The target is an ASCH domain-containing protein from Pirellulales.

Target sequence: MLLFKKKFLPAIRSGEKTQTIRLWKWRMMRPGQRSYIPGAGYVAILQVEPVALAALTDADAIPDGFATADALRHELSTIYGDKLAAGYQAFRVVFRVTGEAK

Starting antibody Fv, heavy chain (H:) then light chain (L:), each numbered sequentially from its first residue: VH: EVQLVESGAEVKKPGASVKVSCKASGYTFTDEFMHWVRQAPGQRLEWMGWIRFLYGAAKYSQKFQDRVTITRDTSASTAYMELSSLRSEDTAIYYCARGELYLSRSSGGRIYYTLAYWGQGTLVTVSS VL: QSALTQPASVSGSPGQSITISCTGTSSDIGGGYVISWFQQHPGKAPKLMLYDVSKRPSGVSSRFSGSKSGNTASLTISGLQAEDEADYYCSSTYGMRYAVFGGGTKLTVL

A model of the two together, with the target as the first chain:
Amino acid sequence: MLLFKKKFLPAIRSGEKTQTIRLWKWRMMRPGQRSYIPGAGYVAILQVEPVALAALTDADAIPDGFATADALRHELSTIYGDKLAAGYQAFRVVFRVTGEAK
Amino acid sequence: EVQLVESGAEVKKPGASVKVSCKASGYTFTDEFMHWVRQAPGQRLEWMGWIRFLYGAAKYSQKFQDRVTITRDTSASTAYMELSSLRSEDTAIYYCARGELYLSRSSGGRIYYTLAYWGQGTLVTVSS
Amino acid sequence: QSALTQPASVSGSPGQSITISCTGTSSDIGGGYVISWFQQHPGKAPKLMLYDVSKRPSGVSSRFSGSKSGNTASLTISGLQAEDEADYYCSSTYGMRYAVFGGGTKLTVL
């Protein structure tokens, strides 16, 4: 399952947010996988790719729901703090909502 | 075969409102966005907004956000665009277009939409 | 919204190749924007010819190809035919938010 802060749910429901960045030691999801987002509904996972956080651009941040890459990196450091220093790998997860929450 | 059928041409006076409908058929549905695009005589295509049938969320271009309302009736597979406080410069053909979502490789694997299917257009004439 | 710049007209002879340009700024065509091209015959709705810079929908001839370099996208029509005479619009989309269209290019086949 994918968990999100409440503030992101409206954009996920509308389809404006289609990306999340997750820090994992290993790929934990695959393209073609189905998932569920509490408060937003059923989703299809479309892409899971490693990404270098330092190389993110403002254009990369927008489908995640952030105006700038710096805002996105700040949010990730707040969530993942120690894991950024511990050699965890960032994965870009691309998804779309496919059905309403029950 | 996807088909989008719009309501008939309309003639309106300045200050009135118009509501154009767009009925979709011919596809197996799960996730739909309906866009509205207008074209004044001799002018470019101009995006007005979209609605998502899932949850009914709508977004509008900044130019129209104060005057446009986009709604839908999921059971009728129909979207509606209402434009208020009409002026002569609102004389245009109003198209509905169904957006298909795709994974774009040219943008690094982001989801975008195409405007793959278009209604026949609804001429709205605003004259005194 | 930003505007995309297209030449007002282009012309070519049957069998030739022509290219229609679509130029914006880094905030229109660069970054996260995705380019599409539409063909519009008089009195008809636009038809999607290319999306994602260079992909063709089913049923669109391989004579239509597209590319993007810097802030300029290009539509190329090879083996020009009389029925290619139409208006051509580029558009850029910014995620799920909005679309911006070019001013259109009238293609004349001489």

Every structure and every effect on binding described here is computed by a prediction model, a reasonable guess at best, and none has been measured.

The first mutation is H:R110K, in CDR-H3. In the starting design, which serves as the first baseline, H:R110 forms a salt bridge with the target's D60, hydrogen-bonds to the backbone of A59 and lies against A59, D60 and P63, with the like-charged R92 nearby. The H:R110K variant is predicted to engage the target as strongly as the baseline does. H:K110 keeps the salt bridge and its contact with P63 but loses A59, and H:D31 no longer pairs with the target's R96. Retention of the positive charge opposite D60 probably explains much of the tolerance. The baseline stays as it was.

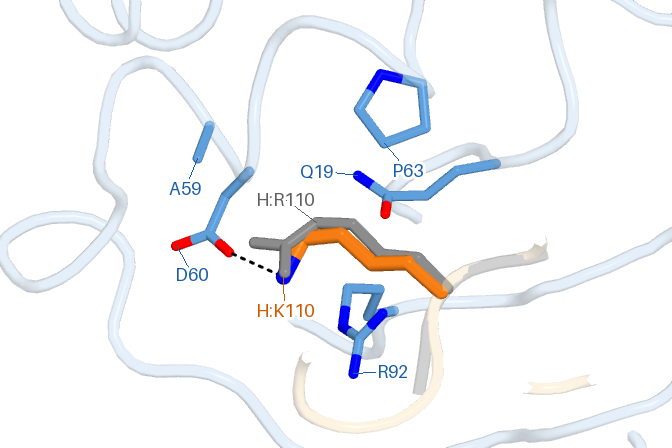
Close-up of H:R110K, with the old side chain in gray, the new one in orange and target residues Q19, A59, D60, P63 and R92 in blue. In every panel, a dashed line is a polar contact in that particular model; the description keeps to bonds found in a majority of the models.

The second design combines H:D31N, H:L101D, H:L103E and L:R97Y. In the baseline, H:D31 (CDR-H1) forms a salt bridge with the target's R96, and H:L101 (CDR-H3) rests on the same arginine. H:L103 lies loosely near L46, Q47 and V94, and L:R97 (CDR-L3) near E16 and I62. Versus the baseline, the four mutations together are predicted to bind far worse. The model finds no placement it trusts, so no new contacts can be read. Loss of the charge at H:31 and burial of new acids near L46 and V94 may both contribute, but the set cannot be separated. The baseline is retained.

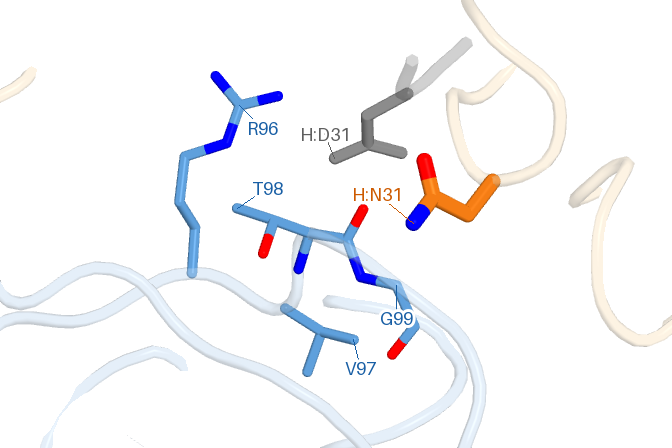
Close-up of H:D31N, with the variant laid onto the earlier design's pose, near target residues R96, V97, T98 and G99.

H:D31K then changes the CDR-H1 aspartate alone, replacing the acid that contacts and pairs with the target's R96 by a base. Carrying H:D31K, the binder is, in relation to the baseline, severely impaired in predicted binding. Again the model settles on no reliable pose. The likely reason is charge: lysine would set a positive group against R96, where aspartate offers a negative one. The mutation is not carried forward.

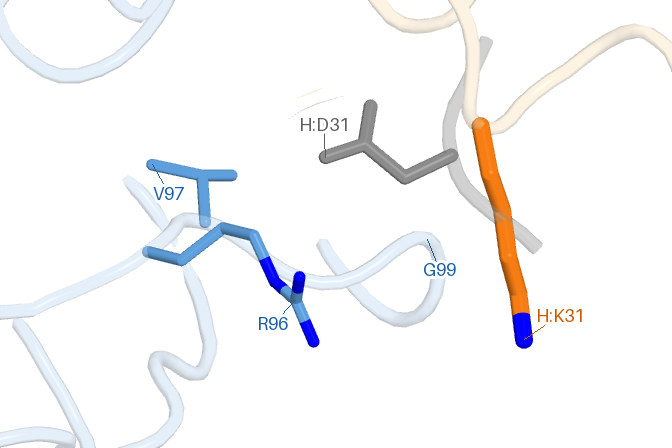
Close-up of H:D31K, with target residues R96, V97 and G99.

The next design pairs H:G109S in CDR-H3 with L:G95T in CDR-L3. H:G109 makes only marginal contact with the target's Q47 and V94, and L:G95 has no lasting contact. This variant is predicted to engage the target more strongly than the baseline does. H:S109 now rests on Q47 and hydrogen-bonds to E49, while L:T95 comes only loosely near I62 and P63. The serine hydroxyl plausibly suits this polar patch, although the two mutations are not tested apart. Both are carried forward as the new baseline.

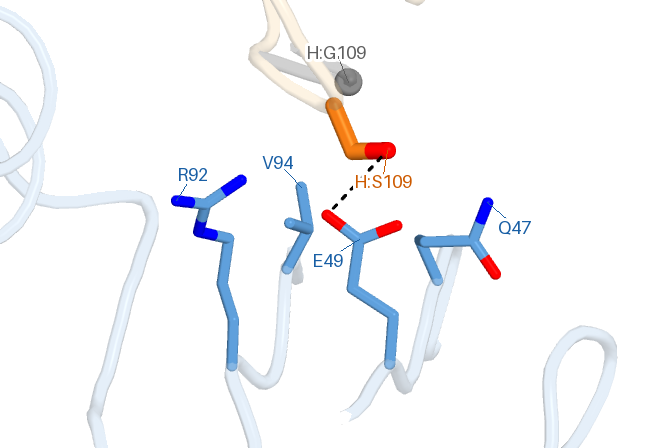
Close-up of H:G109S, with target residues Q47, E49, R92 and V94.

Four mutations follow together: H:F33H, H:A57V, H:I111L and L:G32L. In the baseline, H:F33 lies loosely by the target's S14 and G15, H:A57 touches S14, H:I111 sits against T18, L46 and V94, and L:G32 is near A59. Versus the baseline, the combination is predicted to bind better. H:H33 hydrogen-bonds to the backbone of S14 and contacts G15; H:V57 still touches S14; H:L111 keeps T18 and L46 but not V94; L:L32 rests on A59. L:Y94 also gains A59, whereas H:R110 loses its contacts with A59 and P63. The added polar and nonpolar contacts fit the gain, but no single mutation can be credited. All four enter the baseline.

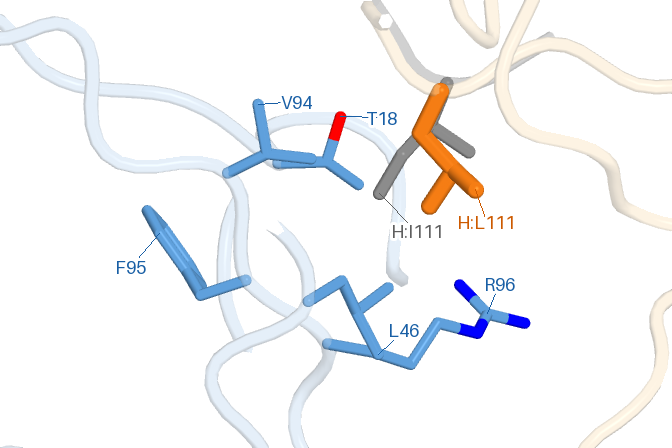
Close-up of H:I111L, with target residues T18, L46, V94, F95 and R96.

The next design carries H:R52T and H:R110Y. H:R52 (CDR-H2) hydrogen-bonds to the backbone of the target's V97 but lies close to the like-charged R96; H:R110 pairs with D60 and rests on R92. Carrying both mutations, the binder is, in relation to the baseline, unchanged in predicted binding. H:T52 touches S14, and H:Y110 hydrogen-bonds to D60 while lying against Q19, D60, P63 and R92. Elsewhere H:L54 loses V97 and T98. The broad, polar-tipped tyrosine may compensate for the lost salt bridge. The baseline does not change.

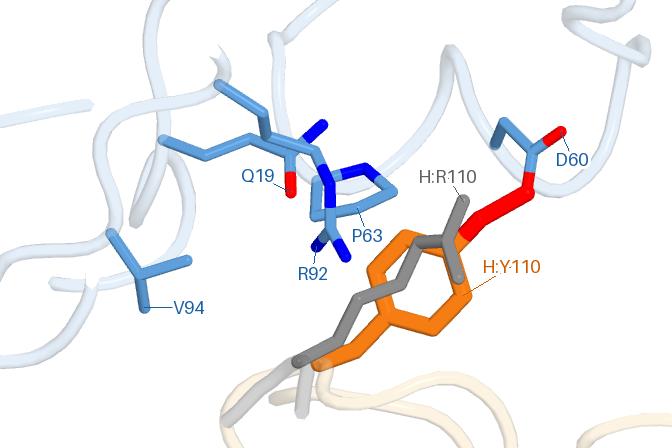
Close-up of H:R110Y, with target residues Q19, D60, P63, R92 and V94.

H:D31G, H:Y55F, H:R110P and L:L32Y are tried together. In the baseline, the backbone of H:D31 hydrogen-bonds to the target's R96; H:Y55 (CDR-H2) contacts R13 and hydrogen-bonds to the backbone of A40; H:R110 pairs with D60; and L:L32 touches A59. This variant is predicted to engage the target far less strongly than the baseline does. With no dependable pose, its contacts cannot be compared. Removal of charge at both H:31 and H:110 is a plausible contributor, but the share of each mutation is unknown. The baseline stands.

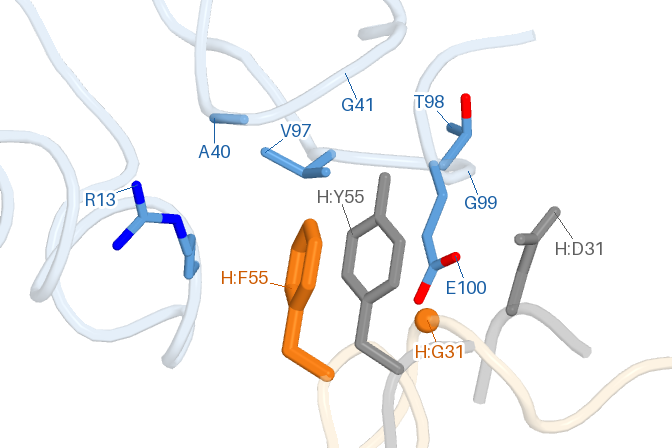
Close-up of H:Y55F and H:D31G, with target residues R13, A40, G41, V97, T98, G99 and E100.

Another set joins H:L54R, H:G108F, H:R110G and L:Y94N. H:L54 (CDR-H2) covers the target's V97, T98 and G99; the backbone of H:G108 hydrogen-bonds to R92; H:R110 pairs with D60; and L:Y94 (CDR-L3) contacts A59 and P63 and hydrogen-bonds to the backbone of A59. Versus the baseline, this set is predicted to bind far worse. The pose shifts, H:R54 and H:G110 keep only marginal contacts, and H:F108 and L:N94 hold none. Glycine cannot replace the charge that pairs with D60, though that is only one of several losses. The set is dropped.

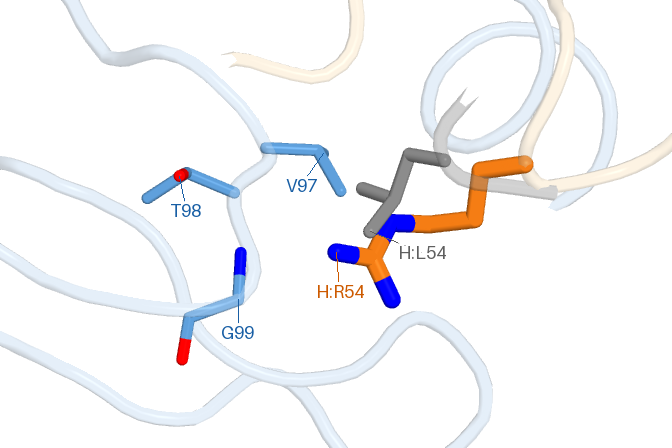
Close-up of H:L54R, with target residues V97, T98 and G99.

The following design carries H:H33Y, H:Y55F, H:V57A and H:L101E. In the baseline, H:H33 hydrogen-bonds to the backbone of the target's S14 and touches G15, H:Y55 contacts R13 and hydrogen-bonds to the backbone of A40, H:V57 touches S14, and H:L101 lies against R96. Carrying these mutations, the binder is, in relation to the baseline, impaired in predicted binding. H:Y33 keeps the S14 bond but loses G15; H:F55 reaches R13 and V97 without the A40 bond; H:A57 still touches S14; and H:E101 forms a salt bridge with R96. Phenylalanine lacks the hydroxyl that tyrosine offers, which may outweigh the new salt bridge, though the mutations remain inseparable. None is kept.

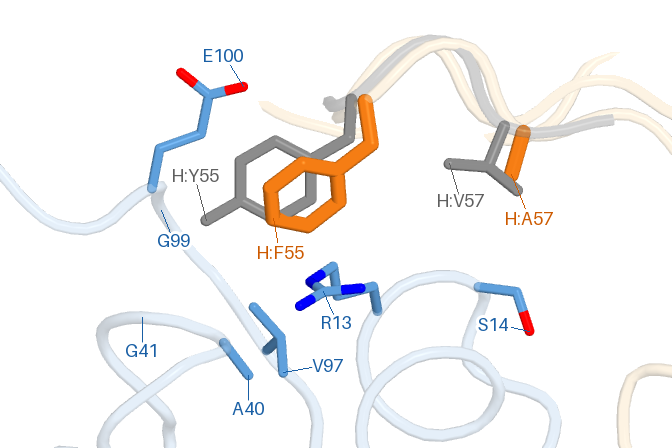
Close-up of H:Y55F and H:V57A, with target residues R13, S14, A40, G41, V97, G99 and E100.

H:Y112M changes a CDR-H3 residue that has no steady contact with the target. The H:Y112M variant is predicted to engage the target more strongly than the baseline does. H:M112 makes no steady contact either. Elsewhere, H:R52 gains a hydrogen bond to the backbone of I12 and H:S109 one to Q47, while H:L54 loses T98. The effect therefore looks indirect, and the contacts do not show how the methionine produces it. The mutation joins the baseline.

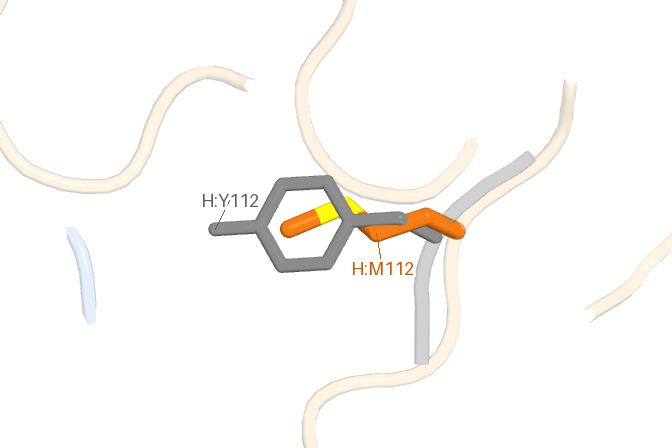
Close-up of H:Y112M, with no target residue close enough to be drawn.

The next combination is H:D31R, H:L54F, H:R110G and L:Y94P. In the baseline, H:D31 pairs with the target's R96, H:L54 touches V97 and E100, H:R110 pairs with D60, and L:Y94 contacts A59, I62 and P63 and hydrogen-bonds to the backbone of A59. Versus the baseline, the combination is predicted to bind far worse. No trustworthy pose emerges. Arginine at H:31 would place like charges together at R96, a probable but unisolated part of the loss. The baseline is unchanged.

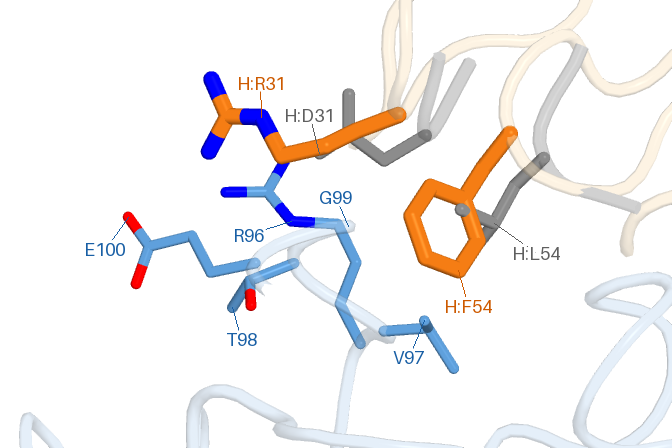
Close-up of H:D31R and H:L54F, with target residues R96, V97, T98, G99 and E100.

H:L111V shortens the CDR-H3 leucine that rests on the target's T18 and L46. Carrying H:L111V, the binder is, in relation to the baseline, impaired in predicted binding. H:V111 still touches T18 but no longer L46, and H:R110 loses its contact with R92. The smaller side chain probably fills this nonpolar spot less well. Leucine stays.

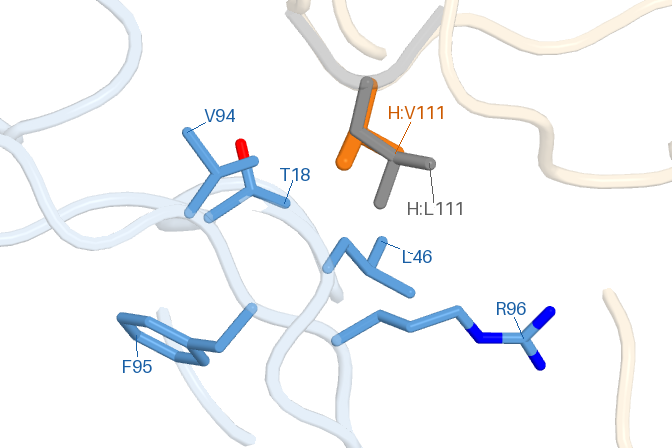
Close-up of H:L111V, with target residues T18, L46, V94, F95 and R96.

H:Y55S alters a CDR-H2 tyrosine that lies against the target's R13, A40 and E100 and hydrogen-bonds to the backbone of A40 and A101. The H:Y55S variant is predicted to engage the target far less strongly than the baseline does. H:S55 contacts only R13, including a hydrogen bond to its backbone. Serine keeps a hydroxyl but is much smaller, which likely accounts for the lost contacts. Tyrosine is retained.

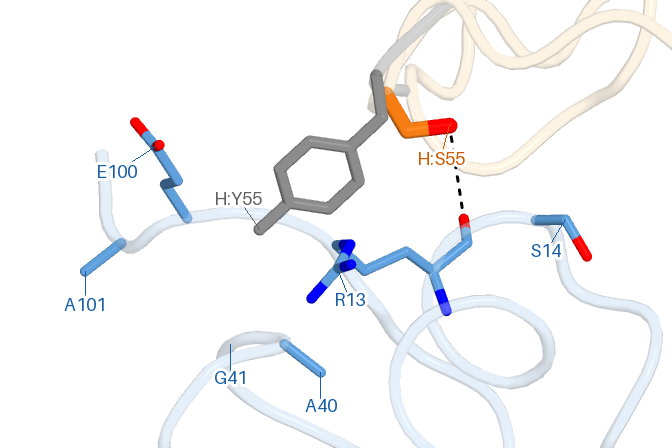
Close-up of H:Y55S, with target residues R13, S14, A40, G41, E100 and A101.

H:L54A and L:Y94N are combined next. H:L54 touches the target's V97 and E100, while L:Y94 covers A59, I62 and P63 and hydrogen-bonds to the backbone of A59. Versus the baseline, the pair is predicted to bind far worse. H:A54 is left with a marginal contact to E100, and L:N94 with none that lasts; L:L32 regains A59, but L:R97 loses I62. Both replacements are smaller and cover less of the target, so either could matter. Neither is adopted.

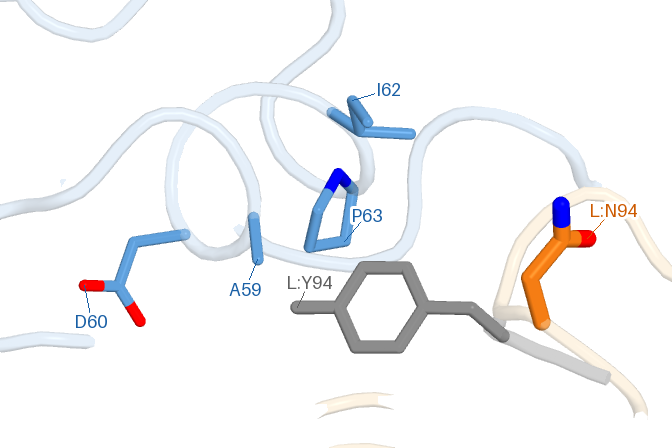
Close-up of L:Y94N, with target residues A59, D60, I62 and P63.

The neighbors H:L54Y and H:Y55S change together, at the positions that touch V97 and E100, and R13, A40, E100 and A101, on the target. Carrying both, the binder is, in relation to the baseline, severely impaired in predicted binding. H:Y54 holds no steady contact, and H:S55 keeps only a hydrogen bond to the backbone of R13. Since H:Y55S alone is already predicted to be very damaging, the part played by H:L54Y stays unclear. The pair is rejected.

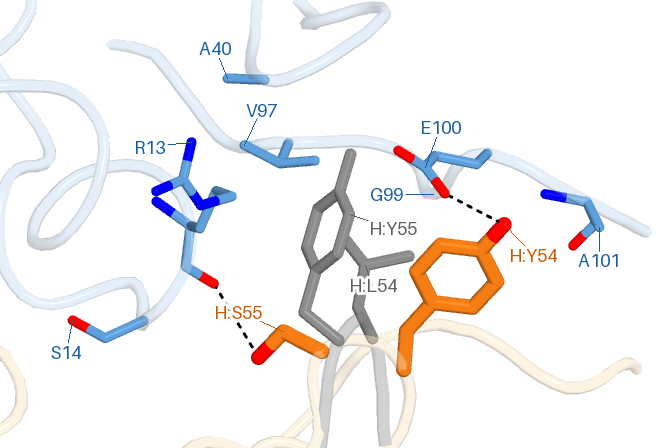
Close-up of H:Y55S and H:L54Y, with target residues R13, S14, A40, V97, G99, E100 and A101.

The best design overall is thus the one completed by H:Y112M, which also carries H:F33H, H:A57V, H:G109S, H:I111L, L:G32L and L:G95T. It is predicted to bind far better than the starting design, with a confidently modelled interface.

Final antibody Fv, heavy chain then light chain: VH: EVQLVESGAEVKKPGASVKVSCKASGYTFTDEHMHWVRQAPGQRLEWMGWIRFLYGVAKYSQKFQDRVTITRDTSASTAYMELSSLRSEDTAIYYCARGELYLSRSSGSRLMYTLAYWGQGTLVTVSS VL: QSALTQPASVSGSPGQSITISCTGTSSDIGGLYVISWFQQHPGKAPKLMLYDVSKRPSGVSSRFSGSKSGNTASLTISGLQAEDEADYYCSSTYTMRYAVFGGGTKLTVL

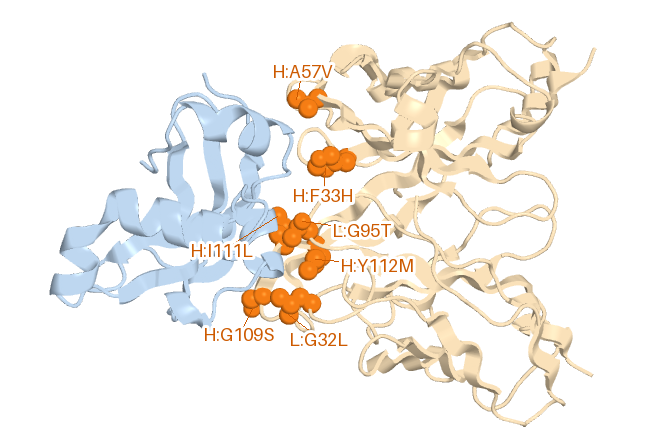
The whole final complex, with the target in pale blue, the binder in pale orange and the side chains that differ from the start as orange spheres.

For this target, the predictions favor an acid at H:31 facing R96; lysine there is very damaging by itself, and asparagine, glycine and arginine appear only in sets that fail badly. They also favor a full tyrosine at H:55, where serine alone costs a great deal and phenylalanine occurs only in weakened combinations. At H:111, leucine is preferred to valine beside T18 and L46, while its advantage over isoleucine is untested in isolation. H:110 is more permissive: arginine and lysine are predicted to be equivalent, and tyrosine is tolerated alongside H:R52T, all three reaching D60. Glycine and proline at that position appear only in failing sets and are best avoided. Leucine at H:54 and tyrosine at L:94 look valuable, since every set that replaces either is far worse, but neither is tested alone. Serine at H:109 offers polar contact with Q47, with its benefit still shared with L:G95T. Finally, H:Y112M suggests that a residue without target contacts can still matter, for reasons the model leaves unexplained.